Student: The target is the endoribonuclease YbeY from Salinisphaera. Its sequence: MIEVDTTGEAAGFAGIQAVDIEAVVAAVLDTQGIDHADDEVSLAVRLVDRDESAALNAAWRDKPHATNVLSFPADVALPGFRALGDLVICMPVVADEAATQGKSLAAHFTHMIVHGSFHLLGHDHIDDDEAKIMEAAERRVMAGLGHRDPYALPNEA

The starting minibinder, 66 residues long: MSEIEKLKEQLEEELEKLEEKRRALLERASGLPNADIASEGINEIFDDFMSRLIEFVERKVEEAEQ

Predicted starting complex, target first:
Amino acid sequence: MIEVDTTGEAAGFAGIQAVDIEAVVAAVLDTQGIDHADDEVSLAVRLVDRDESAALNAAWRDKPHATNVLSFPADVALPGFRALGDLVICMPVVADEAATQGKSLAAHFTHMIVHGSFHLLGHDHIDDDEAKIMEAAERRVMAGLGHRDPYALPNEA
Amino acid sequence: MSEIEKLKEQLEEELEKLEEKRRALLERASGLPNADIASEGINEIFDDFMSRLIEFVERKVEEAEQ
Repeated sequence: MIEVDTTGEAAGFAGIQAVDIEAVVAAVLDTQGIDHADDEVSLAVRLVDRDESAALNAAWRDKPHATNVLSFPADVALPGFRALGDLVICMPVVADEAATQGKSLAAHFTHMIVHGSFHLLGHDHIDDDEAKIMEAAERRVMAGLGHRDPYALPNEA
Repeated sequence: MSEIEKLKEQLEEELEKLEEKRRALLERASGLPNADIASEGINEIFDDFMSRLIEFVERKVEEAEQ
């Protein structure tokens, strides 16, 4: 069973309430062979503004600017239970990126959940090879959810 | 020691790990220009981590008492 708690202000960001976050997280867990039928998996999604994103990014990654998604892994588990952690999503940044890249807000928000979830599971993209592996996994999950390649360049066709 | 007592002991160990991580992040945040915003966010995140673990164990205790 996957349990997702969402907090923060979603008003003004049309379409993200239609995103089935539990289904998105399930798709990520399935690629990693993580049981979520018999075990409980827990995740929180926190929708924040630019000021809070910048403050948390400064404390967490030493980067004093707003960013689209931050992953705070809990790294704790009990028998039958796994806490993945928290995803902190800056909706103003995500909305600006979606507009700039010609994506729907729902698609870009879905990608932020996928991307952040792989980070919570310990994946990283410090070097080019790790980045290519993680991006390929993200593309596969996004395609399975019915979304276009999240790393494709914008196209006005 | 019962399975529930073992689970409660494991919970206490995990909560101690989370408190140590929280303390380290709060110390880093205290030196930043927006320390109050960062500290509030860190506390909210770690309170959530702890409450999810506690709520799981409380459900297991309740199940065992039925």

Where does it sit?

Tutor: Its two helices cover the target's helix around Ala55–Trp60, neighbouring strands, and the largely hydrophobic stretch from Phe72 to Phe81. All structures and binding changes here come from prediction, not laboratory measurement.

Student: What does p.Leu7Ile + p.Leu25Met + p.Ile45Met + p.Arg52Phe do to the binder?

Tutor: It ranks lower. Phe52 finds packing but gives up arginine's salt bridge to target Asp5 and hydrogen bond to Ser42. Ile7 leaves target Leu78, and Met45 loses target Arg46 and Leu56. Met25 gaining target Phe72 apparently cannot compensate.

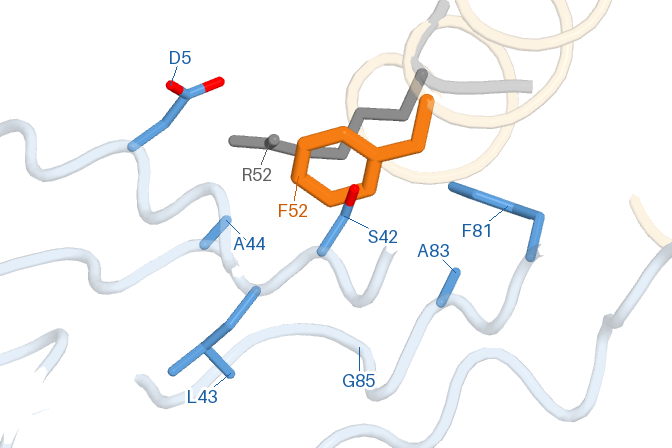
Swap p.Arg52Phe near target Asp5 and Ser42, with the old side chain gray, the new orange and target residues blue. Only one of the repeated predictions is pictured each time, with dashes for its possible hydrogen bonds; the text goes by what most predictions agree on, which may be fewer bonds.

Student: And p.Leu18Ala + p.Phe49His?

Tutor: Predicted to be neutral. Ala18 lets go of target Val76, while His49 moves there from the patch around target Phe72 and Asp86. The contacts don't explain why those losses are tolerated.

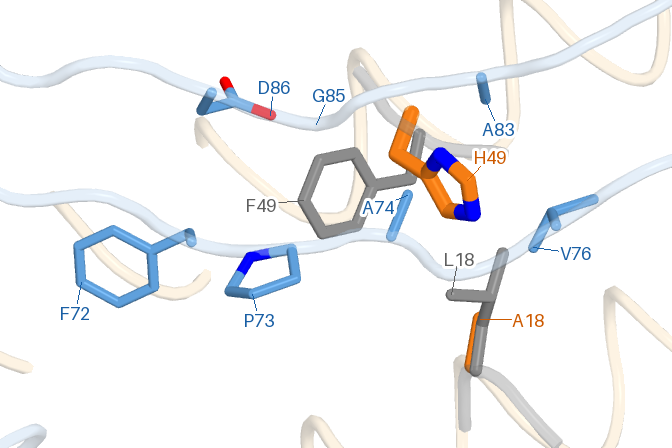
Swaps p.Phe49His + p.Leu18Ala near target Phe72, Val76 and Asp86.

Student: What about p.Leu18Arg + p.Ala38Leu + p.Arg52Lys + p.Phe56Trp?

Tutor: That candidate ranks far lower, with no reliable placement. Charge beside target Val76, or extra bulk against target Ala55 and Leu78–Phe81, may fit poorly.

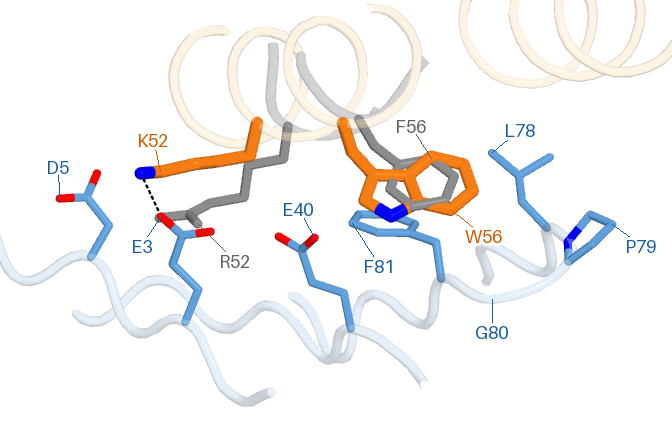
Swaps p.Phe56Trp + p.Arg52Lys near target Asp5, Leu78 and Phe81.

Student: Then p.Gln10Glu + p.Leu11Phe + p.Glu14Arg + p.Ala29Gly?

Tutor: It is predicted to be strongly deleterious, and its position is uncertain. The original residues, all in helix 1, lay by target Pro79, Leu78, Val76 and Ala59, respectively. Glycine could weaken that helix, but no swap is isolated.

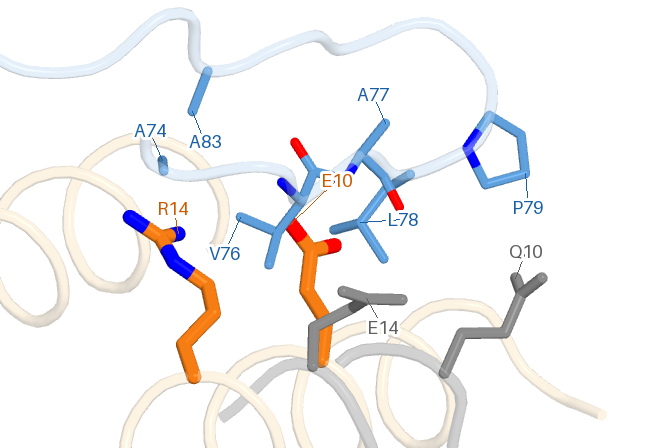
Swaps p.Glu14Arg + p.Gln10Glu overlaid on the working design's pose, near target Val76 and Pro79.

Student: How does p.Leu25Lys + p.Ile37Ser + p.Gly41Phe + p.Leu53Lys fare?

Tutor: Much lower in rank, without a trustworthy pose. Lysines replace leucines that covered target Trp60, Val76, Leu78 and Phe81, and burying charge is costly. Ser37 also offers target Ala55 less to pack against, while Phe41 may crowd target Leu56.

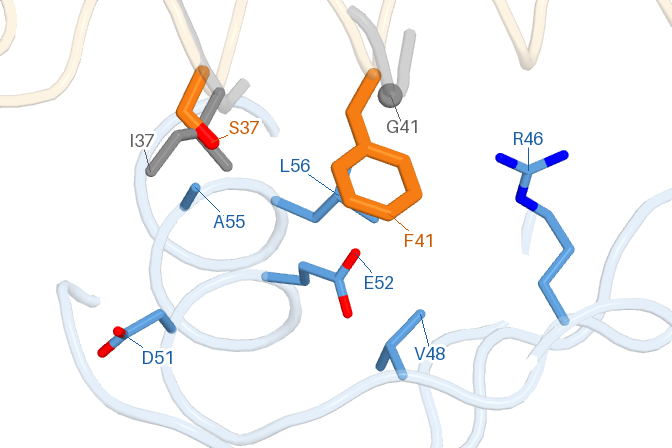
Swaps p.Gly41Phe + p.Ile37Ser near target Glu52, Ala55 and Leu56.

Student: And p.Glu14Lys + p.Lys21Gln?

Tutor: The ranking hardly moves. Lys14 still rests on target Val76, suggesting that the side chain's carbon stem matters more than its charge. Gln21 drops the salt bridge to target Asp75 and hydrogen bond to Ala74, so both seem dispensable.

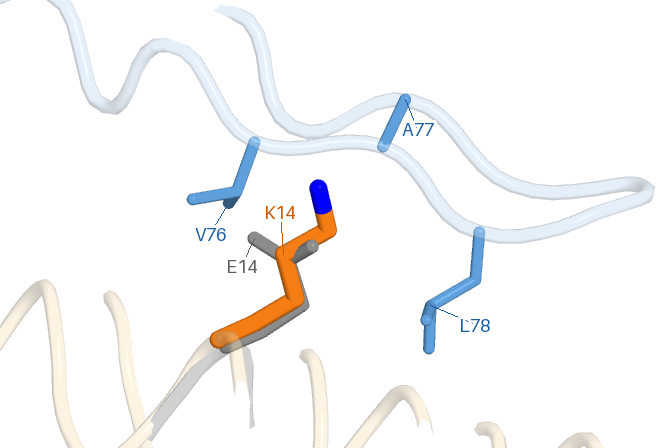
Swap p.Glu14Lys beside target Val76.

Student: What of p.Gln10Met + p.Phe56Tyr?

Tutor: This pair is predicted to be neutral, despite added contacts. Met10 reaches target Leu78 as well as Pro79. Tyr56 keeps phenylalanine's packing, and its hydroxyl can now hydrogen-bond to the target's Pro79 backbone.

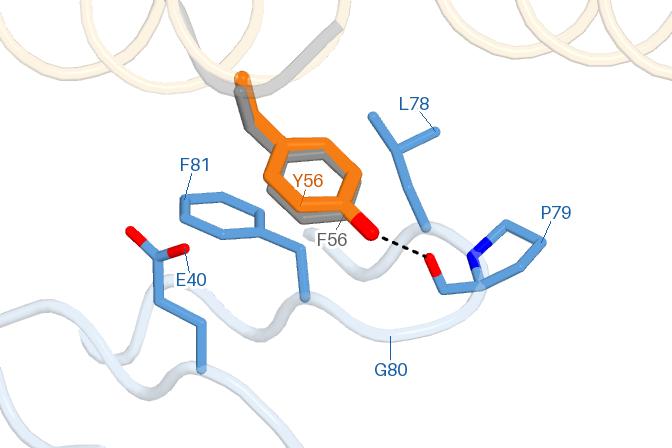
Swap p.Phe56Tyr near target Leu78, Pro79 and Phe81.

Student: Suppose we take p.Gln10Glu + p.Arg28Ile + p.Asp48Pro + p.Arg59Gln?

Tutor: The candidate is predicted to bind much more weakly. Ile28 loses the hydrogen bond to target Ala59, and Gln59 the salt bridge to target Glu40. Pro48 removes a negative charge near target Asp5 and Asp86, but probably distorts helix 2.

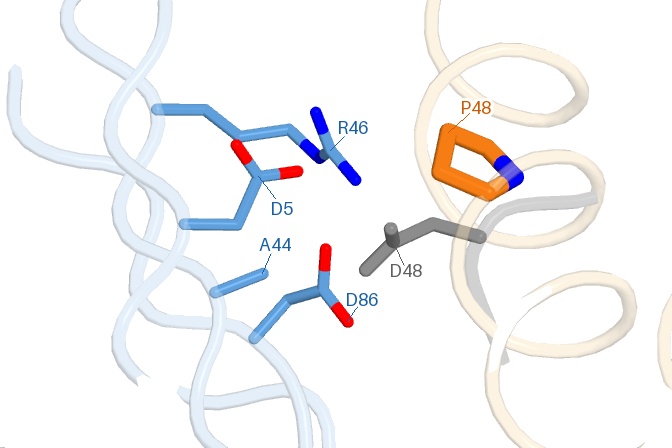
Swap p.Asp48Pro near target Asp5, Arg46 and Asp86.

Student: How about p.Lys21Val + p.Arg28Glu + p.Glu44Gln + p.Ile45Trp?

Tutor: It ranks far lower. Val21, Glu28 and Gln44 give up hydrogen bonds to target Ala74, Ala59 and Arg46, respectively. Trp45 gains one to target Asp86 but loses Arg46 and Leu56. Its bulk may be what shifts binder Phe49 off target Phe72.

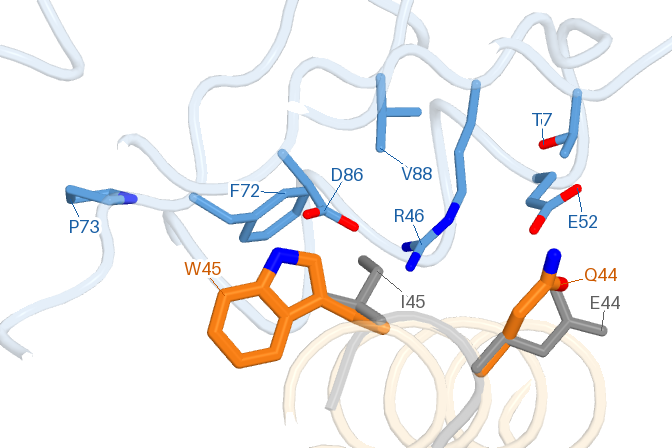
Swaps p.Ile45Trp + p.Glu44Gln near target Arg46, Phe72 and Asp86.

Student: And p.Ala38Trp + p.Phe49Leu + p.Val57Trp + p.Arg59Leu?

Tutor: Strongly deleterious by prediction, leaving no dependable pose. Tryptophan may not fit where alanine met target Ala55, Leu49 lacks the ring that lay on target Phe72, and Leu59 cannot pair with target Glu40. Their separate costs are unknown.

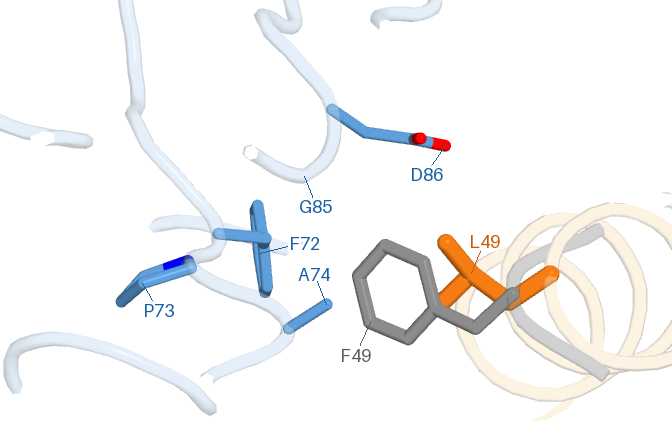
Swap p.Phe49Leu overlaid on the working design's pose, near target Phe72 and Asp86.

Student: What does p.Phe46Tyr + p.Leu53Ile do?

Tutor: It ranks higher and becomes the working design. In helix 2, position 46 has no stable target contact either way, and Ile53 meets the same target Val76, Leu78 and Phe81 as leucine. Binder Phe49 adds target Pro73, so the fit may shift subtly, but the contacts explain little.

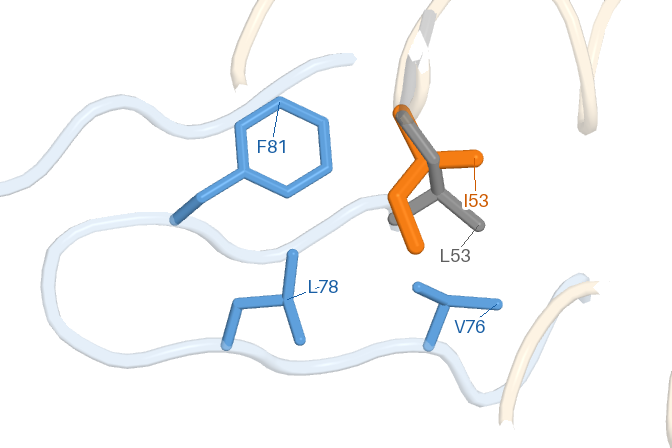
Swap p.Leu53Ile against target Val76, Leu78 and Phe81.

Student: From there, p.Gln10Trp + p.Glu44Arg + p.Phe49Thr + p.Phe56Asn?

Tutor: That is predicted to bind more weakly. Trp10 stays on target Leu78, and Arg44 trades a salt bridge with target Arg46 for one with Glu52. Thr49 and Asn56 hydrogen-bond to target Asp86 and Glu40, but shed most of the rings' packing, the likelier cost.

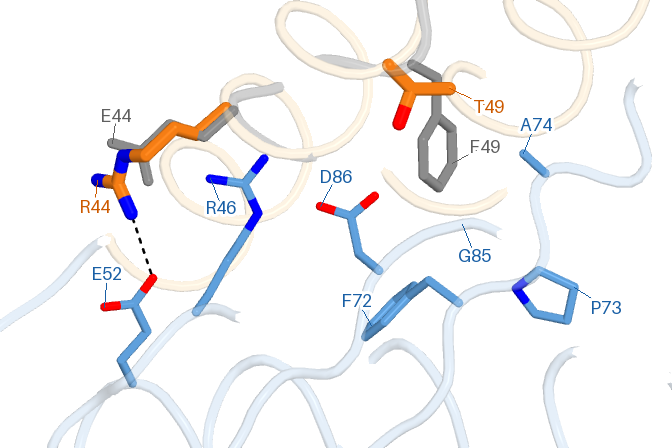
Swaps p.Phe49Thr + p.Glu44Arg near target Arg46, Glu52, Phe72 and Asp86.

Student: And p.Lys17Arg + p.Arg28Lys + p.Leu32Val + p.Phe56Tyr?

Tutor: These are predicted to be beneficial, and all four are carried forward. Arg17 stays off the target, and Lys28 loses arginine's hydrogen bonds to target Ala59 and Trp60. In the loop, Val32 keeps target Ala58 and Ala59, while neighbouring Pro33 gains target Pro64. Tyr56 again bonds to target Pro79, but it appeared in a neutral pair earlier, so it cannot simply take the credit.

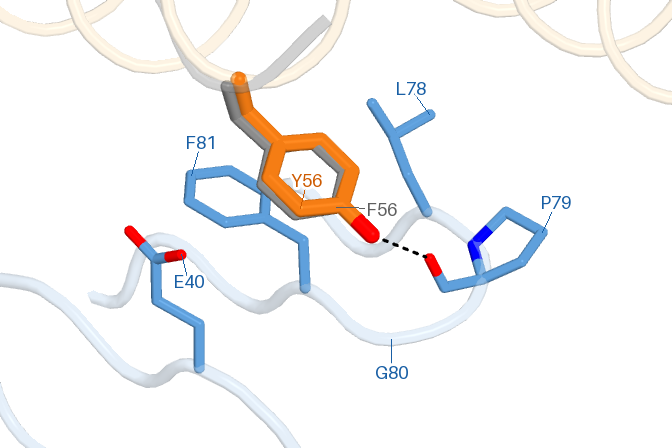
Swap p.Phe56Tyr beside target Leu78, Pro79 and Phe81.

Student: What about p.Leu7Met + p.Ile42Leu?

Tutor: It ranks about level. Met7 moves from target Leu78 to Pro79. Leu42 settles against target Leu56 and Phe72 as binder Leu25 leaves Phe72, so hydrophobic contact seems merely redistributed.

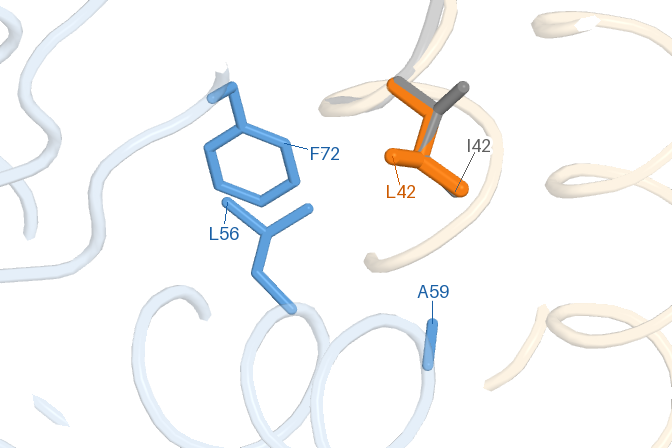
Swap p.Ile42Leu near target Leu56, Ala59 and Phe72.

Student: And p.Lys28Arg + p.Val32Leu + p.Gly41Met + p.Ile53Leu?

Tutor: This candidate ranks lower. Arg28 regains its hydrogen bonds, Leu53 adds target Phe81, and Met41 packs against target Val48, Glu52 and Leu56, which glycine at most grazed. Yet binder Gln10, Leu25 and Pro33 lose packing, perhaps because the added bulk nudges the binder.

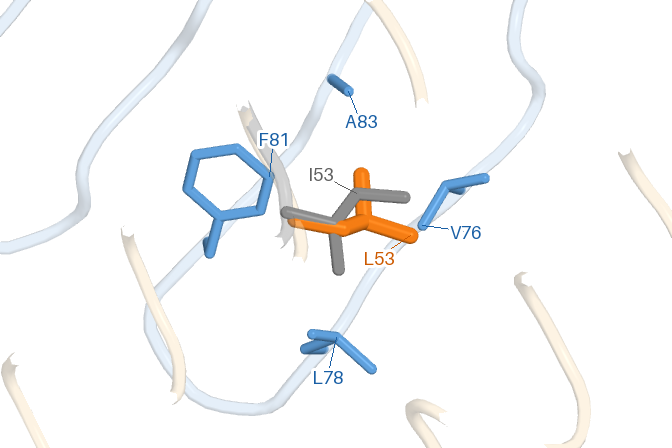
Swap p.Ile53Leu near target Val76, Leu78 and Phe81.

Student: What of p.Val32Leu + p.Ser39Ala + p.Gly41Leu + p.Ile53Leu?

Tutor: It is predicted to be deleterious. Ala39 stays clear of the target, Leu41 presses on target Glu52 and Leu56, and Leu53 adds target Leu78 and Phe81. Binder Pro33 again loses target Pro64. Both this and the previous candidate enlarge position 41 and restore Leu32 and Leu53, so those effects remain entangled.

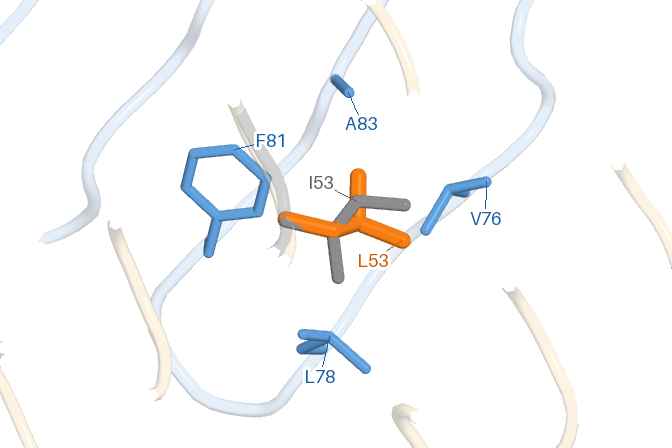
Swap p.Ile53Leu beside target Val76, Leu78 and Phe81.

Student: Which design comes out best?

Tutor: The one carrying p.Lys17Arg + p.Arg28Lys + p.Leu32Val + p.Phe46Tyr + p.Leu53Ile + p.Phe56Tyr. It ranks higher than the start, with a confidently predicted interface: MSEIEKLKEQLEEELERLEEKRRALLEKASGVPNADIASEGINEIYDDFMSRIIEYVERKVEEAEQ

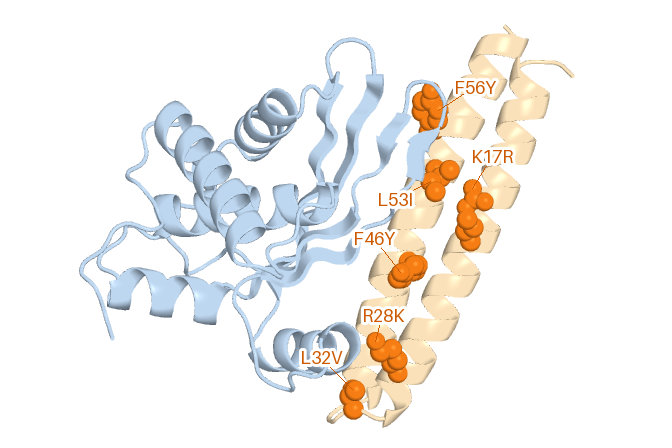
The final complex, with target pale blue, binder pale orange and side chains differing from the start as orange spheres.

Student: So what does this target want from a binder?

Tutor: The predictions favor a hydrophobic face: binder Leu25 on target Trp60, Val32 and a small Ala38 along the target helix, Ile45 and Phe49 on target Phe72, Ile53 on target Val76, and an aromatic residue at 56 on target Leu78 and Phe81. Around it, binder Glu44, Arg52 and Arg59 pair with target Arg46, Asp5 and Glu40. Binder positions 14 and 21 tolerate some polar swaps, and even 49 accepts histidine in one pair.

Because swaps came in groups, the cautions are inferences: avoid bulk at binder positions 38, 41 and 45, charge at 25 and 53, proline within helix 2, and trading both aromatic rings at 49 and 56 for small polar groups.